Scientist: The target is the DRBM domain of ribonuclease 3 from Pseudothermotoga lettingae: DYKTSLQEITQARYRKLPEYVLVNEKGPSHMKKFTVELRLSGKLIAVGEGPSIKEAEKEAARRAIEKLKG

The starting antibody Fv, numbered sequentially along each chain, is: VH: EVQLVESGGGLVQPGRSLRLSCTASGFTFSSYWMSWVRQAPGKGLEWVAEINSKKPNVHTEYAESVKGRFTISRDDSKSIVYLQMNSLRTEDTALYYCTRQGEFFLTPRGIAVNAMDVWGKGTTVTVSS VL: DIQMTQSPSSVSASVGDRVTITCRASQSITIELNWYQQKPGKAPKLLIYAASNLQSGVPSRFSGSGSGTDFTLTISSLQPEDFASYFCQQDDVTTFTFGGGTKVEME

Co-folded model of the target and the binder:
């Protein structure tokens, strides 16, 4: 959802794809917290956290859309 | 002490080439994006080019006014960023600054902003007949 | 490309004055506006990032505000060392765009 929307924005505006990089995971297996950086051609745009890598990526994408839609 | 020192400027004729160098010290050079910004005499600031820190793919971007003529590159082992300037024109006459791009993370929004947080003193390029 | 229109191009002021400089973007931006100070004969120096955040070591008399298309740098009480040129700058992921600058000079 947010990841697809972000990809459309960045492809149209910059001809570039978002990159998601897992940079941290912590906590017990049933309460893991994942932290993902969203970068565009290596430049940090946003960071997301969530209980799964997919949720952290979605949060990062949501925040990036807010930044880019100014 | 964080420091950027540019060199390689000079007086050249139109159509000729120059290579600028910027030596970095006091920080982990390989971790930062680097840029060149120029300032024509009595004028404002103009961004020229940038180069990323990330392997395996080098990413560069250029101002439209210099595309196809200028090439930015870096040597992380020597902590140097270069600007190769070909087919120089009189309008390229300027003081050329080397800059470091800082990443500024904003909480709680979870976004980053980039700004040029370290500047060198610049090196002068004069293009005239 | 986003164009940045900075005004005024120059202002004459006295120590103690409140100085306001504006920067207008050609299309809406949220927070990606930075301000730089350049004293005569010196390199620019980052003052404010993301519209309103003071860089370390910058005096509290400097403040920034704004969002969307209109941004303001304010010097609440001008000091002798504040006579300089000021530039706004927008970061559009693939390019940077500077405003034309505002020269603050002594009357």

Colleague: All structures and binding outcomes here are computed predictions, with no experimental measurement behind them.

Scientist: What does heavy W33L + P56Y do?

Colleague: It is predicted to be advantageous and becomes the running best. In CDR-H1, tryptophan lies against target S41, G42 and K43, while leucine keeps only K43. In CDR-H2, tyrosine replaces an unengaged proline, hydrogen bonding to target R39 and covering G42. Heavy N52 gains a hydrogen bond to the target backbone, and light D91 forms a salt bridge with target K43, which heavy N114 leaves. Either swap could be responsible.

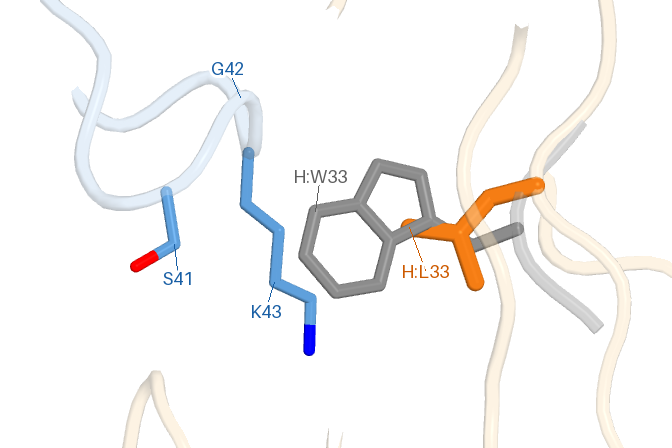
Heavy W33L is shown near target S41, G42 and K43, with the old side chain gray, the new one orange and target residues blue. Dashes in these pictures mark polar contacts in a single prediction; the description keeps to bonds found in a majority of the models.

Scientist: And adding light I31W + D92I?

Colleague: The modelled interaction gets weaker, so both are dropped. Tryptophan gives CDR-L1 a new contact with target K67. In CDR-L3, isoleucine touches target L68 but cannot make aspartate's hydrogen bond to Y14, which may matter more than the added nonpolar contact.

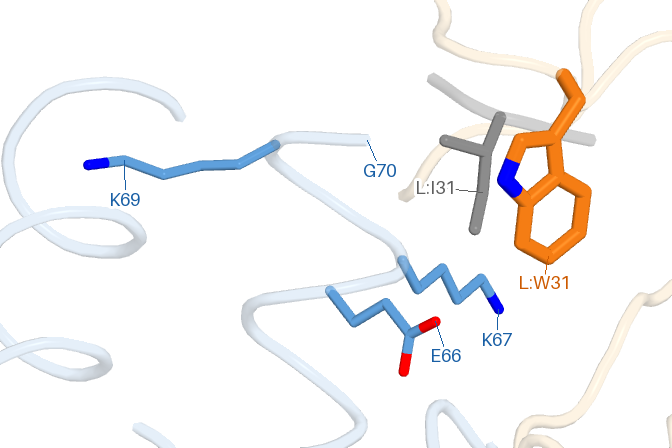
Light I31W is shown with target E66, K67, K69 and G70.

Scientist: How about heavy G110I + light F96L?

Colleague: That is a predicted loss. The CDR-H3 glycine bonds backbone to backbone with V47 on a target strand. Isoleucine loses that bond, perhaps because a side chain obstructs the close approach, and neighbouring heavy I111 leaves target R63. Light L96 also only grazes target K43, where phenylalanine rests against it.

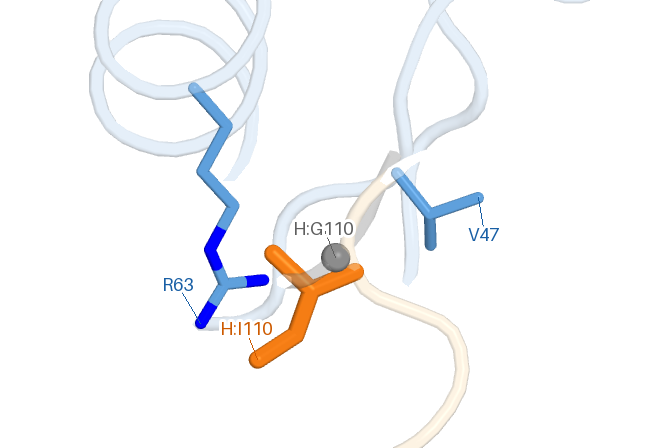
Heavy G110I appears beside target V47 and R63.

Scientist: What happens with heavy H59N + light V93W?

Colleague: It is predicted to be damaging. Light V93 nestles against target Y14 and L40, and its backbone bonds to K43. Tryptophan reaches further, to target I45, K67 and L68, but loses that bond, so its bulk may displace the loop. Heavy N59 meanwhile trades histidine's packing against target S41 for a hydrogen bond to its backbone.

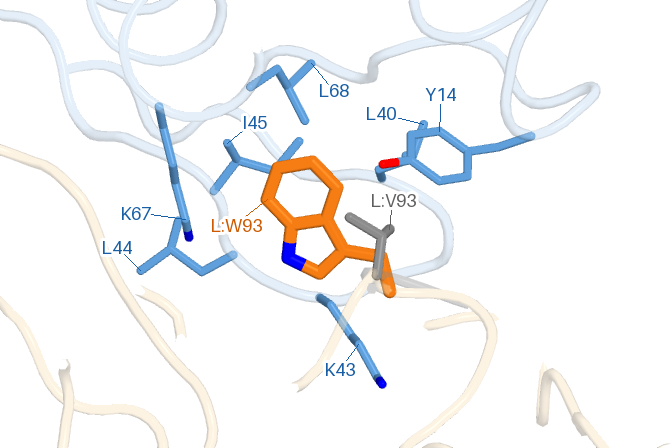
Light V93W is shown among target Y14, L40, K43, I45, K67 and L68.

Scientist: And heavy Y56F + light I29M?

Colleague: The pair is predicted to be tolerated, leaving the running best unchanged. Without the hydroxyl, phenylalanine loses the hydrogen bond to target R39 but still covers R39 and G42. Methionine makes a new contact with target R13. The hydroxyl looks dispensable, unless methionine compensates.

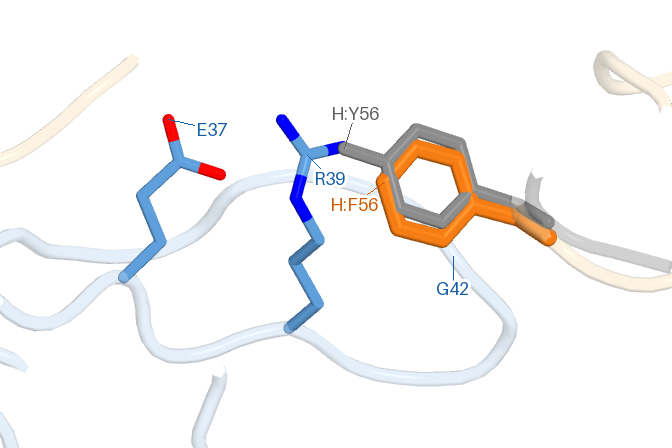
Heavy Y56F is shown with target E37, R39 and G42.

Scientist: What about heavy Y56N + F105T?

Colleague: The modelled interaction holds about steady, and neither is kept. Asparagine still meets target R39 and G42, without the hydrogen bond, and threonine takes over the contact with V47. The backbone of heavy P108 gains a bond to target R63, while heavy E61 loses its salt bridge to target K16. Neither aromatic ring seems essential.

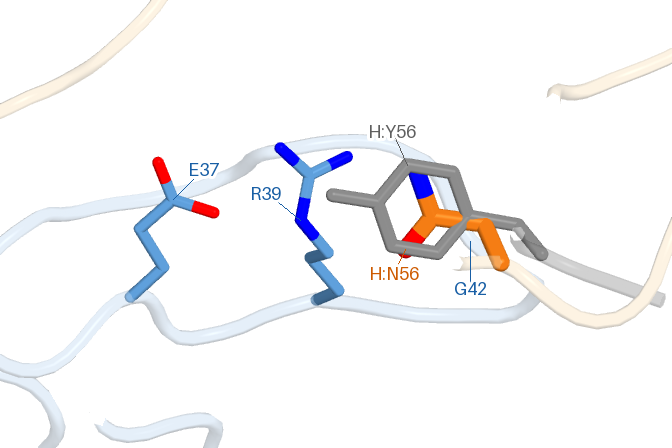
Heavy Y56N appears near target E37, R39 and G42.

Scientist: How does heavy G110T + light V93K fare?

Colleague: It brings a large predicted loss. Threonine hydrogen bonds to target R63 but gives up the backbone pairing with V47, and heavy I111 again leaves R63. Lysine loses all of valine's steady contacts, plausibly because a charge suits the nonpolar patch at target Y14 and L40 poorly. Their shares of the damage cannot be separated.

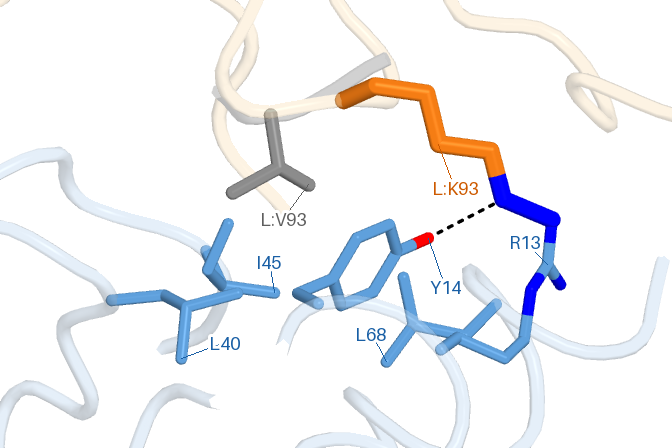
Light V93K is shown with target R13, Y14, L40, I45 and L68.

Scientist: And light S28V + V93I?

Colleague: This variant is predicted to be tolerated, but is not adopted. Isoleucine, branched and nonpolar like valine, preserves the packing against target Y14 and L40 and the backbone bond to K43. Light position 28 makes no lasting contact either way.

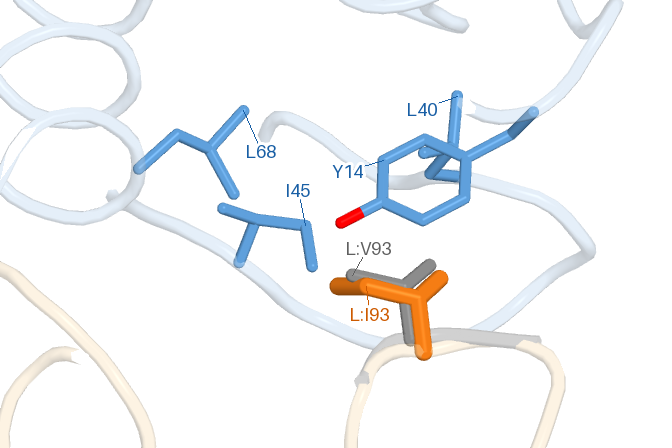
Light V93I appears among target Y14, L40, I45 and L68.

Scientist: What comes of heavy R109L + light E32N?

Colleague: The modelled interaction gets stronger, and both join the running best. Light E32 simply rests against K67 in a target helix, whereas asparagine hydrogen bonds to both its backbone and side chain. Light T30 now bonds to that backbone too, though light D91 loses its salt bridge. Heavy R109 only brushes target R63, while L109 bonds to it through the backbone. Removing repulsion between the arginines may help, but neither swap is isolated.

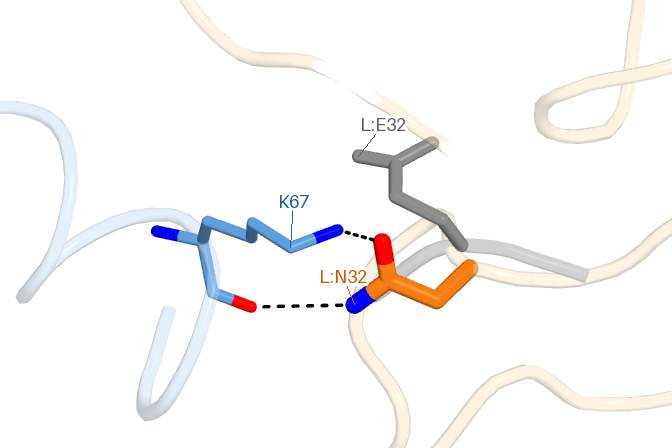
Light E32N is shown beside target K67.

Scientist: What about heavy V58S + light T30G + light N32D + light F96T?

Colleague: There is little predicted change, so the running best stands. Aspartate replaces asparagine's hydrogen bonds to target K67 with a salt bridge, and glycine gives up threonine's hold on K67 and K69. Light T96 loses a faint contact with target K43, and heavy position 58 stays out of contact. Heavy L109 loses its bond, but light D91 regains target K43, so the salt bridges may offset the losses.

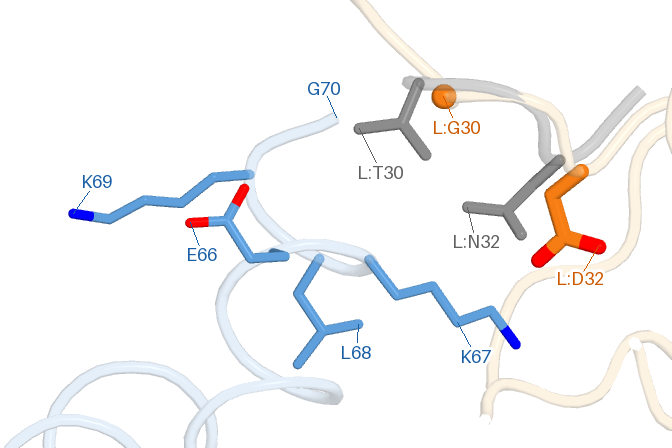
Light T30G + N32D is shown with target E66 through G70.

Scientist: And heavy V58S + V113I?

Colleague: That gives a predicted gain, and both are carried forward. The contacts do not explain it: heavy position 58 has no steady target partner, and heavy 113 only skims target K67 before and after.

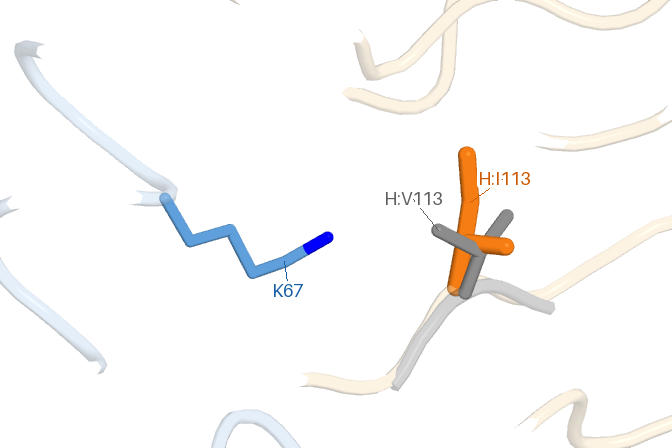
Heavy V113I appears near target K67.

Scientist: What does heavy S53A + G102N do?

Colleague: It is predicted to be neutral and is set aside. Neither position, in CDR-H2 and CDR-H3 respectively, engages the target before or after. Heavy E103 gains a bond to the backbone of target L44, and light T94 reaches target K16, without evident benefit.

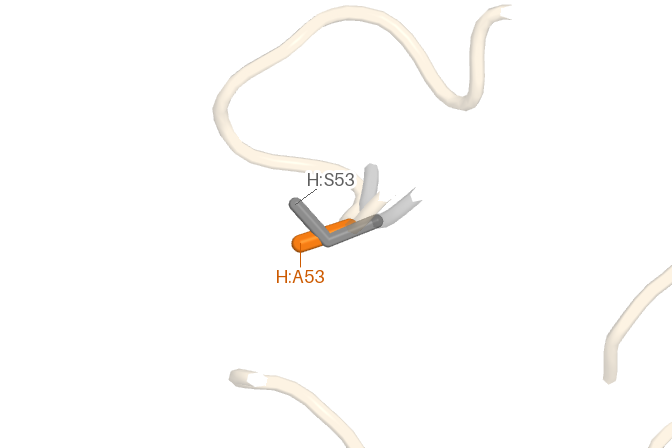
Heavy S53A is shown with no target residue close enough to draw.

Scientist: How about heavy L106I + light F96I?

Colleague: The modelled interaction weakens, and neither is kept. Heavy position 106 stays out of contact and light 96 still just grazes target K43, which explains little. Elsewhere, light N32 loses a hydrogen bond to target K67, possibly outweighing new contacts from light D91 and T94.

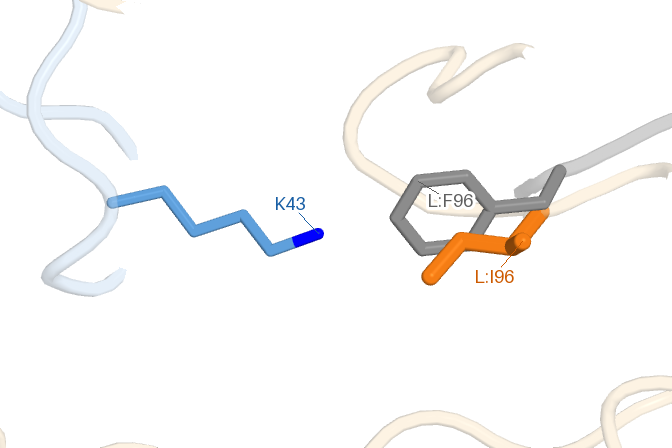
Light F96I is shown beside target K43.

Scientist: And heavy N52D + heavy L109I + heavy G110D + light S28R?

Colleague: That is predicted to be severely damaging. The antibody cannot be placed reliably on the target, so its new contacts are unknown. In the running best, heavy N52, L109 and G110 hydrogen bond to target S41, R63 and V47 respectively, while light S28 is unengaged. Replacing the glycine is a plausible cause, though the other swaps could contribute.

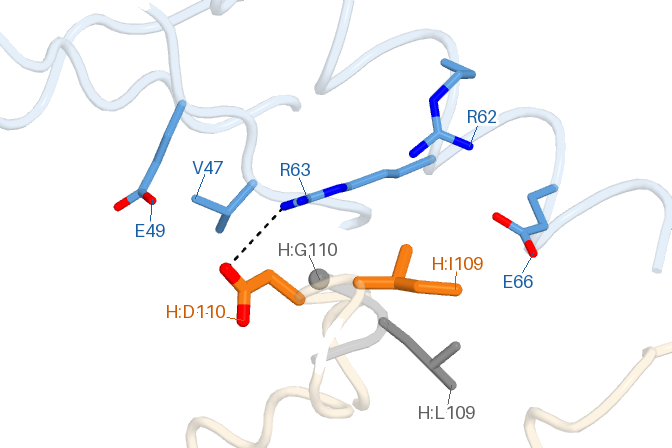
Heavy G110D + L109I is shown with target V47, E49, R62, R63 and E66.

Scientist: What about heavy S53A + K54Q + Q101E + T107P?

Colleague: This is predicted to be advantageous and becomes the running best. Heavy positions 53, 54 and 107 have no steady contact before or after, and 101 remains at the fringe of target K43. Light T94 gains target K16, while heavy L109 loses its bond to target R63. Glutamate may complement the nearby lysine and proline may stiffen CDR-H3, but the contacts establish neither idea.

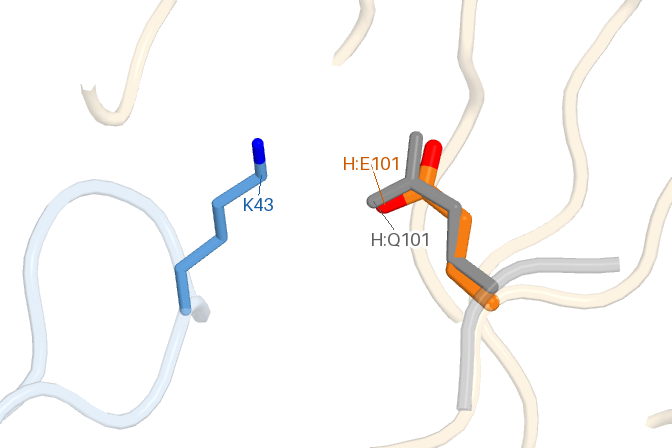
Heavy Q101E appears near target K43.

Scientist: Which design is best overall?

Colleague: That last variant: VH: EVQLVESGGGLVQPGRSLRLSCTASGFTFSSYLMSWVRQAPGKGLEWVAEINAQKYNSHTEYAESVKGRFTISRDDSKSIVYLQMNSLRTEDTALYYCTREGEFFLPPLGIAINAMDVWGKGTTVTVSS VL: DIQMTQSPSSVSASVGDRVTITCRASQSITINLNWYQQKPGKAPKLLIYAASNLQSGVPSRFSGSGSGTDFTLTISSLQPEDFASYFCQQDDVTTFTFGGGTKVEME

It carries heavy W33L + S53A + K54Q + P56Y + V58S + Q101E + T107P + R109L + V113I and light E32N. Its predicted gain over the start is large, and its interface is modelled with confidence.

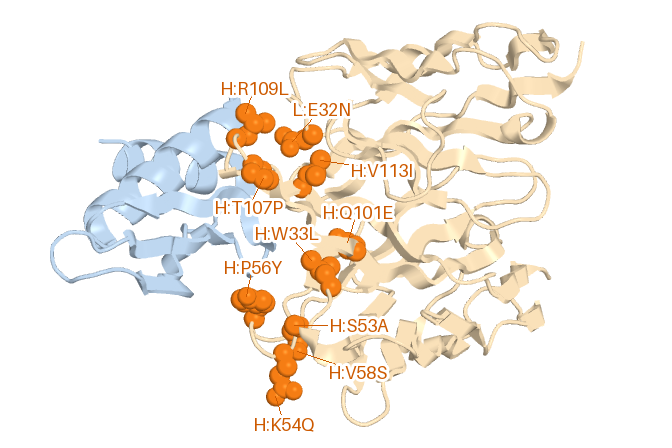
The final complex is shown with the target pale blue, the binder pale orange and side chains that differ from the start as orange spheres.

Scientist: So what does this target want from a binder?

Colleague: The predictions favor a CDR-H3 that pairs with the target strand, backbone to backbone, through heavy G110 and A112 opposite target V47 and I45, with nonpolar heavy I111 against target R63 and K67. Acidic heavy E50, E61 and E103 meet target K43, K16 and R39, though no swap tests them.

They also favor valine or isoleucine at light 93 against target Y14 and L40, a hydrogen bond partner for that tyrosine at light 92, and asparagine, or perhaps aspartate, at light 32 facing target K67. Leucine at heavy 33 does well alongside a side chain at heavy 56 that reaches target R39 and G42, whether tyrosine, phenylalanine or asparagine.

The predictions argue against replacing heavy G110, putting tryptophan or lysine at light 93, or making light 92 nonpolar. Each of these lessons is an inference from swaps made in combination.